Changing a minibinder against bacterial ribosomal protein bS20

The target was the bacterial small ribosomal subunit protein bS20.

Target sequence: MATHKSAMKRARQNERRRLRNKSIRTRVKNVIKKVRLAVERKSLEEAQQALQEAIPVIDKAASKGVLHKRNAARKISRLTRKVNQLAASQSS

Starting binder: SREAYIAALAFKMDVILDLADDDAEAIREVREQFGREDIRAVYRWAGERPEQADLQRMLRRVLQ

Folding the sequences together gives this model.
Amino acid sequence: MATHKSAMKRARQNERRRLRNKSIRTRVKNVIKKVRLAVERKSLEEAQQALQEAIPVIDKAASKGVLHKRNAARKISRLTRKVNQLAASQSS
Amino acid sequence: SREAYIAALAFKMDVILDLADDDAEAIREVREQFGREDIRAVYRWAGERPEQADLQRMLRRVLQ
Repeated sequence: MATHKSAMKRARQNERRRLRNKSIRTRVKNVIKKVRLAVERKSLEEAQQALQEAIPVIDKAASKGVLHKRNAARKISRLTRKVNQLAASQSS
Repeated sequence: SREAYIAALAFKMDVILDLADDDAEAIREVREQFGREDIRAVYRWAGERPEQADLQRMLRRVLQ
């Protein structure tokens, strides 16, 4: 069996990683909500700025292993599509 | 109006889809938070709108 000290060290490292990952997930959720709110307000400029802020946050979450790369790409694609649809609706 | 009500539901469901870590979580949360009649209404509403194709696709899975 692993030593008692080795098991305790792994447990502490796992807890630190869990808290970091939760913090990163919370930031991802916040930037997504900001884009959604701007789209709901029909404010294209605000939505575009929020999208530009959201993309690097989501990408960083993927590079840190908090999100799978495919899921991060899905999130960025969905947000980009929403902002583009808003832009198209305001061109009419 | 009923159209405005359905559009508001669609917005809430889309937020859940965007926030979820994966599709399985998104499907569970939509099933838990909304009545099946409302989900069907949004599904039909989204099917009439090409820009809502992603929402429609996800709600098809929710209804399965």

All structures and binding effects here were computed, not measured.

Round 1 made F11V and D18Y in the starting binder, the initial parent. Phe11 had rested against the target's Arg36 and Glu40, while Asp18 touched target Ile32 and formed salt bridges with Arg36, Arg78 and Lys82. Predicted affinity stood below the parent's. No reliable bound arrangement emerged, but removing a carboxylate from such a basic patch was a plausible cause.

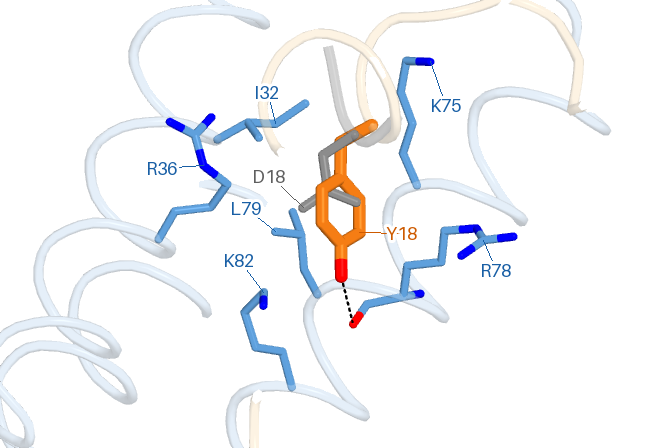
D18Y is shown with the old side chain in gray, the new one in orange, and target residues including Arg36, Arg78 and Lys82 in blue. Here and below, any dashes link polar atoms that lie close in one sampled model; the text follows the consensus of the predictions, so the two can differ.

Round 2 combined F11K, L17Q and D18W. Leu17 had lain against target Arg78 and shared a backbone hydrogen bond with Arg74. The changes hurt predicted binding. The binder could not be placed with confidence, perhaps because adding a lysine and removing an acid suited this positive surface poorly.

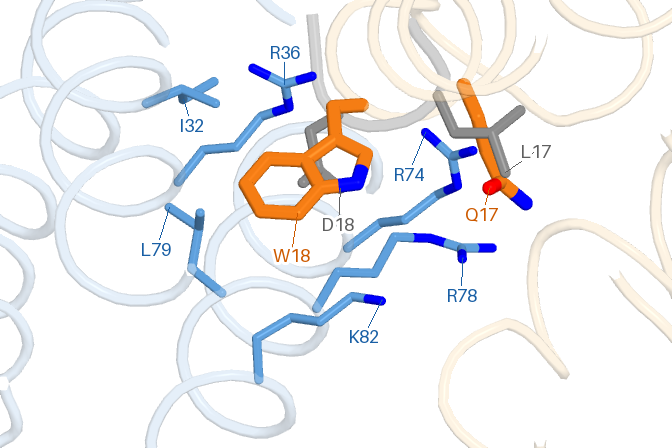
D18W and L17Q appear with target Arg36, Arg74, Arg78 and Lys82.

Round 3 paired F11Y with D18W, again replacing residues that met target Arg36. With these in place, the binder was predicted to underperform the parent. Its position was uncertain. Since tyrosine preserved the aromatic ring at 11, suspicion fell mainly on the loss of Asp18.

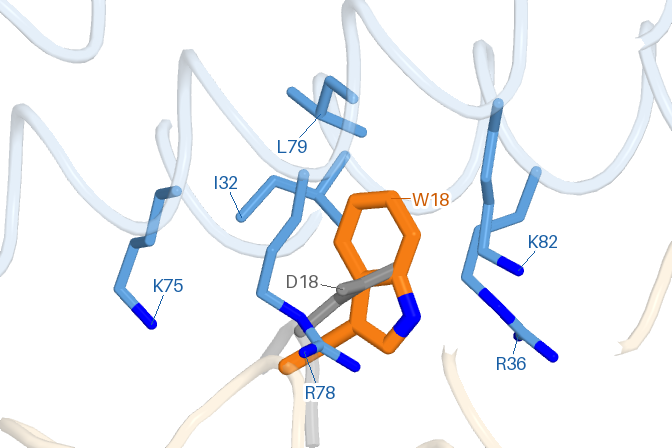
D18W is drawn among target Ile32, Arg36, Arg78 and Lys82.

Round 4 tried D14L and D23E. Asp14 had made salt bridges to target Arg36 and Arg78 and touched Lys82, while Asp23 paired with target Arg74. Computed affinity fell below the parent's, with no dependable model of the complex. D23E kept its charge, so the hydrophobic leucine at 14 seemed the likelier problem.

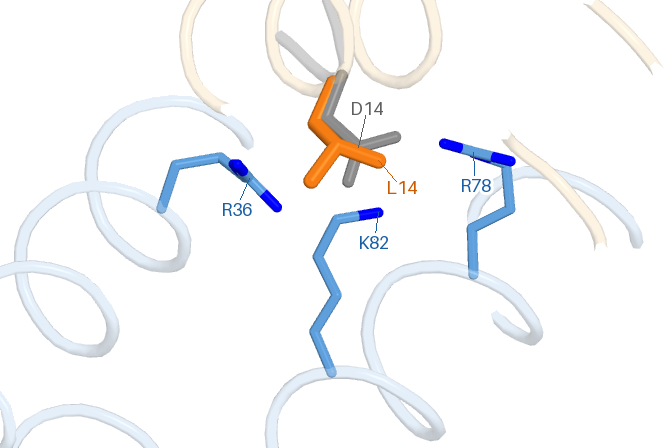
D14L is overlaid on the parent's pose beside target Arg36, Arg78 and Lys82.

Round 5 introduced D21P, E51Q and D54N. Loop residue Asp21 had paired with target Arg25, Glu51 had touched target Gln85, and Asp54 in the fourth helix had paired with target Arg81. The set weakened predicted binding and left the docking unresolved. Removing these acids probably reduced electrostatic attraction, and proline may also have strained the loop.

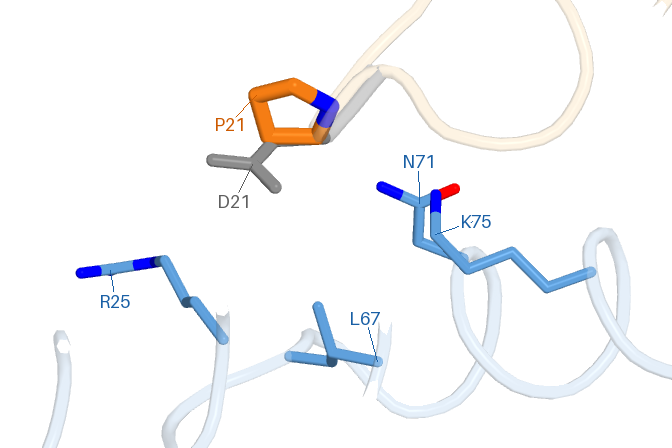
D21P is overlaid on the parent's pose near target Arg25, Leu67, Asn71 and Lys75.

Round 6 made D18F, A20S and D54W, replacing two salt-bridging aspartates and a loop alanine that had a backbone hydrogen bond to target Lys75. This binder trailed the parent in the prediction. Its contacts could not be trusted, though aromatic rings would not have supplied the lost negative charge.

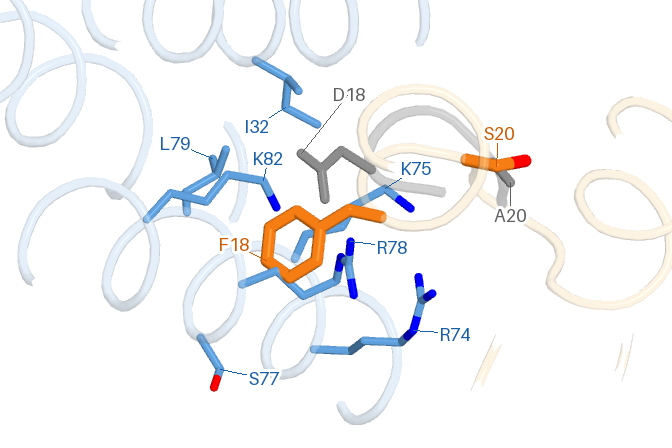
D18F and A20S appear with target Ile32, Lys75, Arg78 and Lys82.

Round 7 brought F11K, V15G and D18W to the first helix, where all three old residues had contacted target Arg36. Modelled affinity came out lower than the parent's. No clear binding mode was found. Besides the shift toward positive charge, glycine might have loosened the helix.

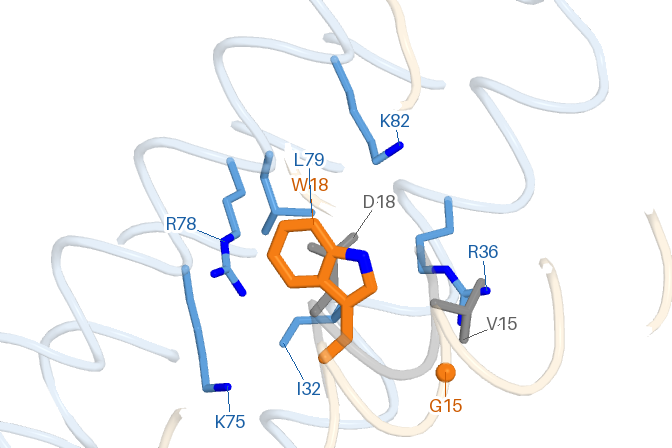
D18W and V15G are shown with target Ile32, Arg36, Arg78 and Lys82.

Round 8 tested L17F, D18S and A20L, in the stretch that had met target Arg74, Lys75 and Arg78. The changes were predicted to harm binding, and the placement stayed doubtful. Small serine had now joined the aromatics among unsuccessful replacements for Asp18, suggesting that bulk was not the whole problem.

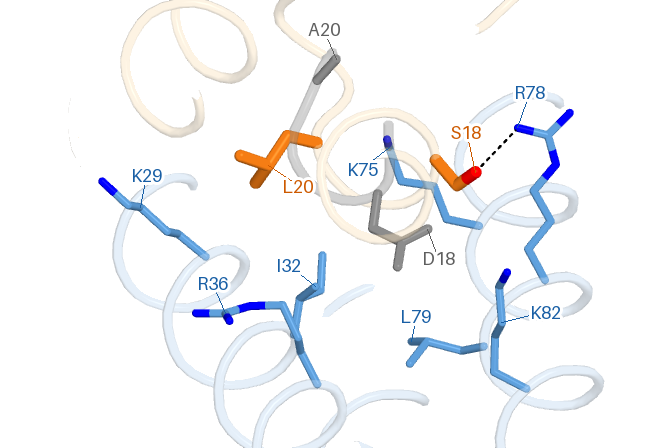
D18S and A20L are drawn with target Lys29, Arg36, Lys75 and Arg78.

Round 9 combined V15E, A53R and D54E. Val15 had leaned on target Arg36, Ala53 had no lasting target contact, and Asp54 had paired with target Arg81. With these in place, the binder was predicted to outperform the parent by a wide margin, and it became the new parent.

Glu15 added a salt bridge to target Arg36, and Glu54 bridged to target Arg78 as well as Arg81. Arg53 made no steady contact with the target. Binder Asp18 also settled against target Arg36, while Asp14 lost its packing there but kept its salt bridge. The added acid at 15 and longer reach at 54 probably helped, although no change was tested alone.

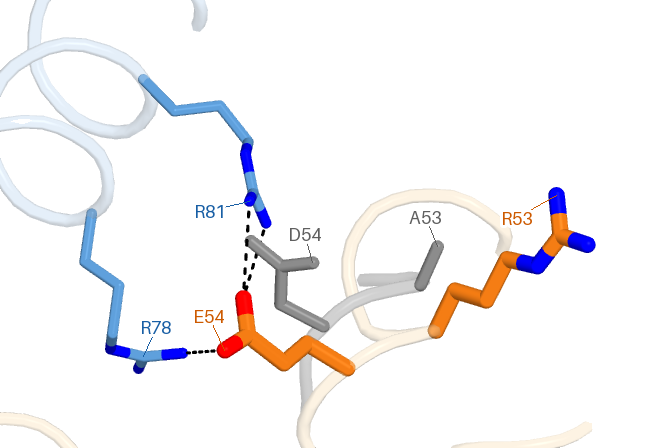
D54E and A53R appear with target Arg78 and Arg81.

Round 10 applied F11I, E15L and D18T to this parent. All three old residues had engaged target Arg36, with Asp18 also reaching target Lys75, Arg78 and Lys82. Predicted affinity stood far below the parent's. No trustworthy pose remained, plausibly because two acids facing the basic patch had gone together.

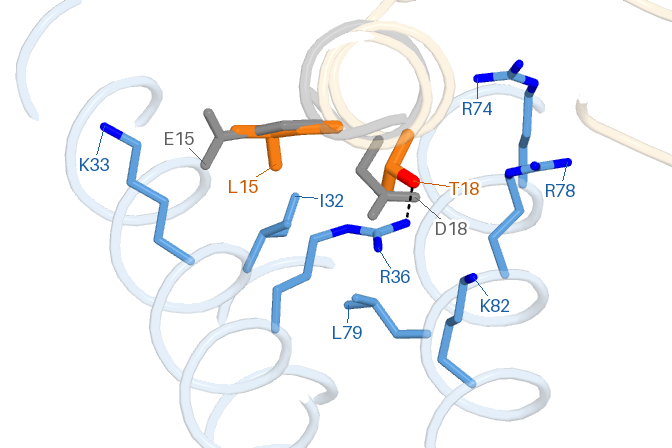
D18T and E15L are shown with target Lys33, Arg36, Arg78 and Lys82.

Round 11 made F11Q, D14H and D22S. Phe11 had contacted target Arg36 and Glu40, Asp14 had bridged to target Arg36, Arg78 and Lys82, and Asp22 had only grazed target Arg74. The changes hurt computed binding badly. Gln11 hydrogen-bonded to target Glu40 and Ser22 stayed peripheral, but His14 merely brushed target Arg36, and Glu15 lost its salt bridge. The vanished ion pairs around position 14 offered the simplest explanation.

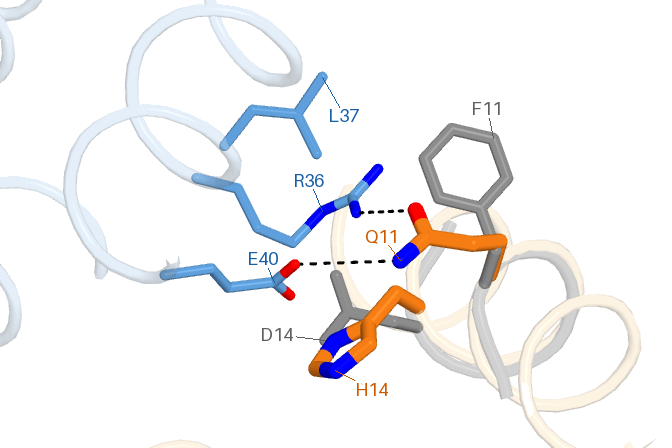
F11Q and D14H appear near target Arg36, Leu37 and Glu40, with the parent overlaid on the new pose.

Round 12 paired F11Q with A20E. Phe11 had a backbone hydrogen bond to target Arg36 alongside its packing, and Ala20 had backbone hydrogen bonds to target Arg74 and Lys75. The resulting binder outperformed the parent in the prediction, and both changes were carried forward.

Gln11 kept the backbone bond and added a further hydrogen bond to target Arg36, while Glu20 retained alanine's bonds without forming a salt bridge. Binder Asp21 gained contact with target Asn71, and Glu15 lost its salt bridge to target Arg36. An amide may have suited that arginine better than a phenyl ring did, and Glu20 may have added general electrostatic attraction. The result also pointed away from F11Q as the culprit in round 11.

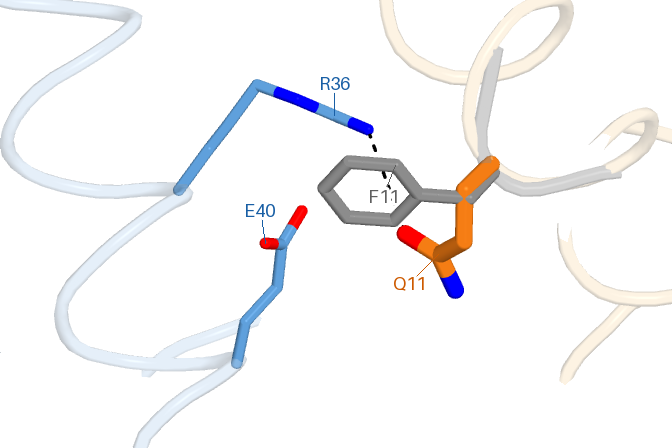
F11Q is drawn beside target Arg36 and Glu40.

Round 13 tried E20A and D23E. Glu20 had held target Arg74 and Lys75 through backbone bonds, and Asp23 in the second helix had paired with target Arg74. Expected affinity was about level with that of the parent, which was retained. Ala20 kept only the bond to target Lys75, and Glu23 had no stable target contact. Binder Asp21 shifted from target Asn71 to Leu67, and Glu54 gained packing against target Arg78. Unless the effects cancelled, neither Glu20 nor the Asp23 bridge mattered much.

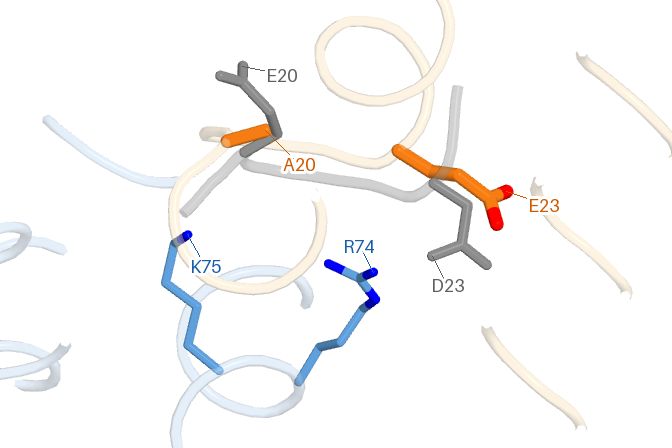
E20A and D23E appear with target Arg74 and Lys75.

Round 14 introduced L17I and D18S. Leu17 had rested on target Arg78, and Asp18 had bridged to target Arg36, Arg78 and Lys82. The pair sharply reduced predicted binding. Ile17 kept the backbone bond to target Arg74 but lost the packing, Ser18 made only glancing contacts, and binder Asp14 lost its bridge to target Arg78. This fitted a central role for Asp18, though the branching of isoleucine could have contributed.

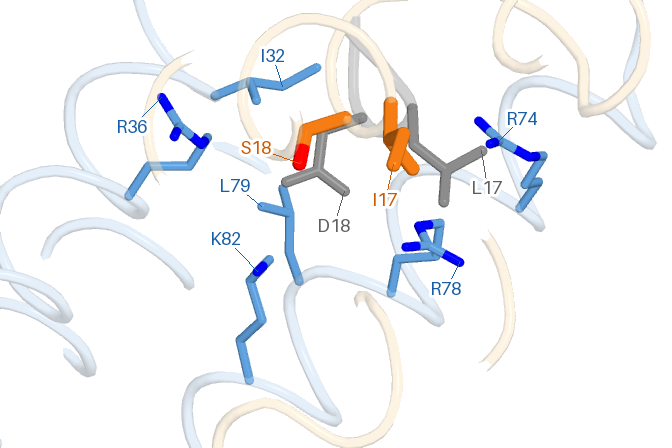
D18S and L17I are shown with target Arg36, Arg74, Arg78 and Lys82.

Round 15 made D18N, E20Q and D21N. Asp18 had sat in the basic patch, Glu20 had made its backbone bonds, and Asp21 had paired with target Arg25 and touched Asn71. With these amides in place, the binder was predicted to fall far short of the parent, and no convincing complex was obtained. Because the side chains hardly changed size, lost charge was the likely reason.

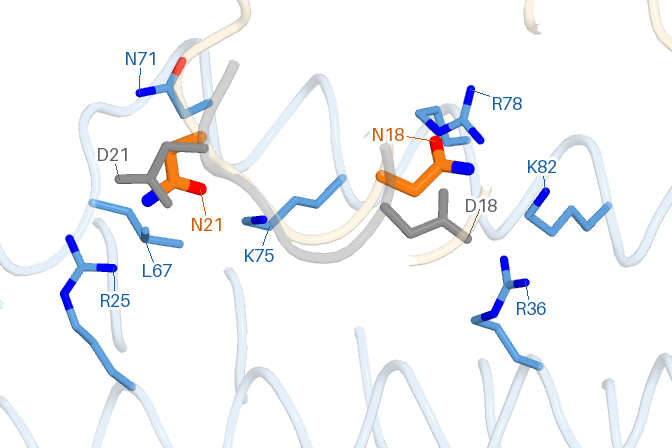
D18N and D21N are overlaid on the parent's pose with target Arg25, Arg36, Arg78 and Lys82.

Round 16 combined Q11Y and E54S. Gln11 had hydrogen-bonded to target Arg36, and Glu54 had bridged to target Arg78 and Arg81. Modelled affinity dropped far below the parent's. Neither new residue held a steady target contact, binder Glu20 lost its bond to target Arg74, and Asp21 left target Asn71. Losing contacts on separate binder helices may have unsettled the wider interface.

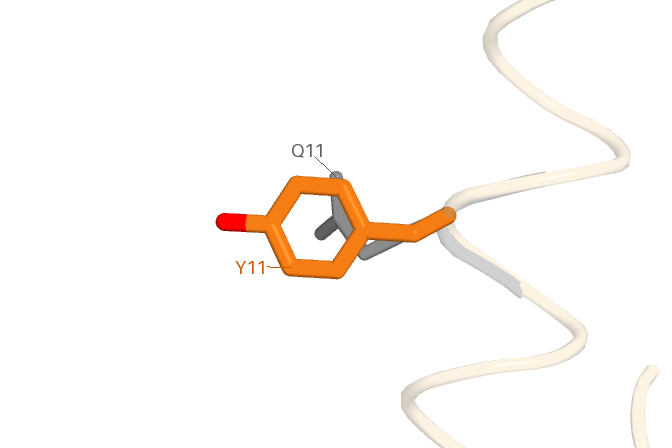
Q11Y is shown with the parent overlaid on the new pose and no target residue near enough to draw.

The best design came from round 12. It carried F11Q, V15E, A20E, A53R and D54E, and was predicted to bind far better than the start.

Final binder: SREAYIAALAQKMDEILDLEDDDAEAIREVREQFGREDIRAVYRWAGERPEQRELQRMLRRVLQ

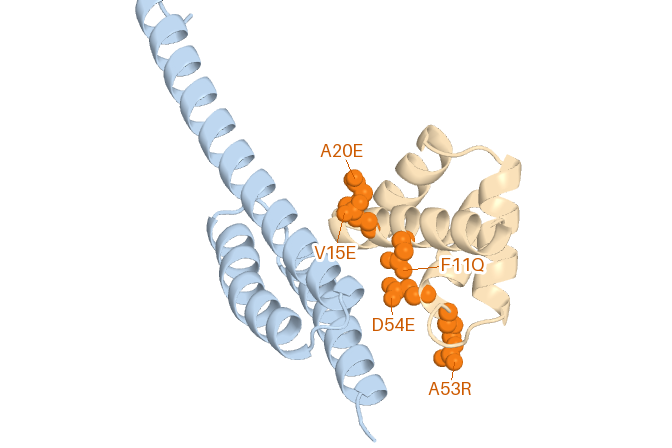
The final complex shows the target in pale blue, the binder in pale orange, and side chains that differ from the start as orange spheres.

Overall, the predictions favored acidic side chains placed against the target's basic helices. Binder Asp14 and Asp18 shared target Arg36, Arg78 and Lys82, Glu54 reached target Arg78 and Arg81, and Asp21 paired with target Arg25. Around these, the favored binder had a hydrogen-bonding glutamine at 11, Glu15 against target Arg36, Leu17 against target Arg78, and Leu19 against target Lys29 and Ile32, with backbone bonds to Arg74 and Lys75. Binder positions 20 and 23 looked more tolerant.

The changes to avoid were those that stripped acids from the core interface. Every variant lacking the acid at binder position 14, 18, 21 or 54 was predicted to bind worse, although each carried other changes too. The evidence was broadest at 18, where aromatic, small polar and amide replacements all accompanied a predicted loss.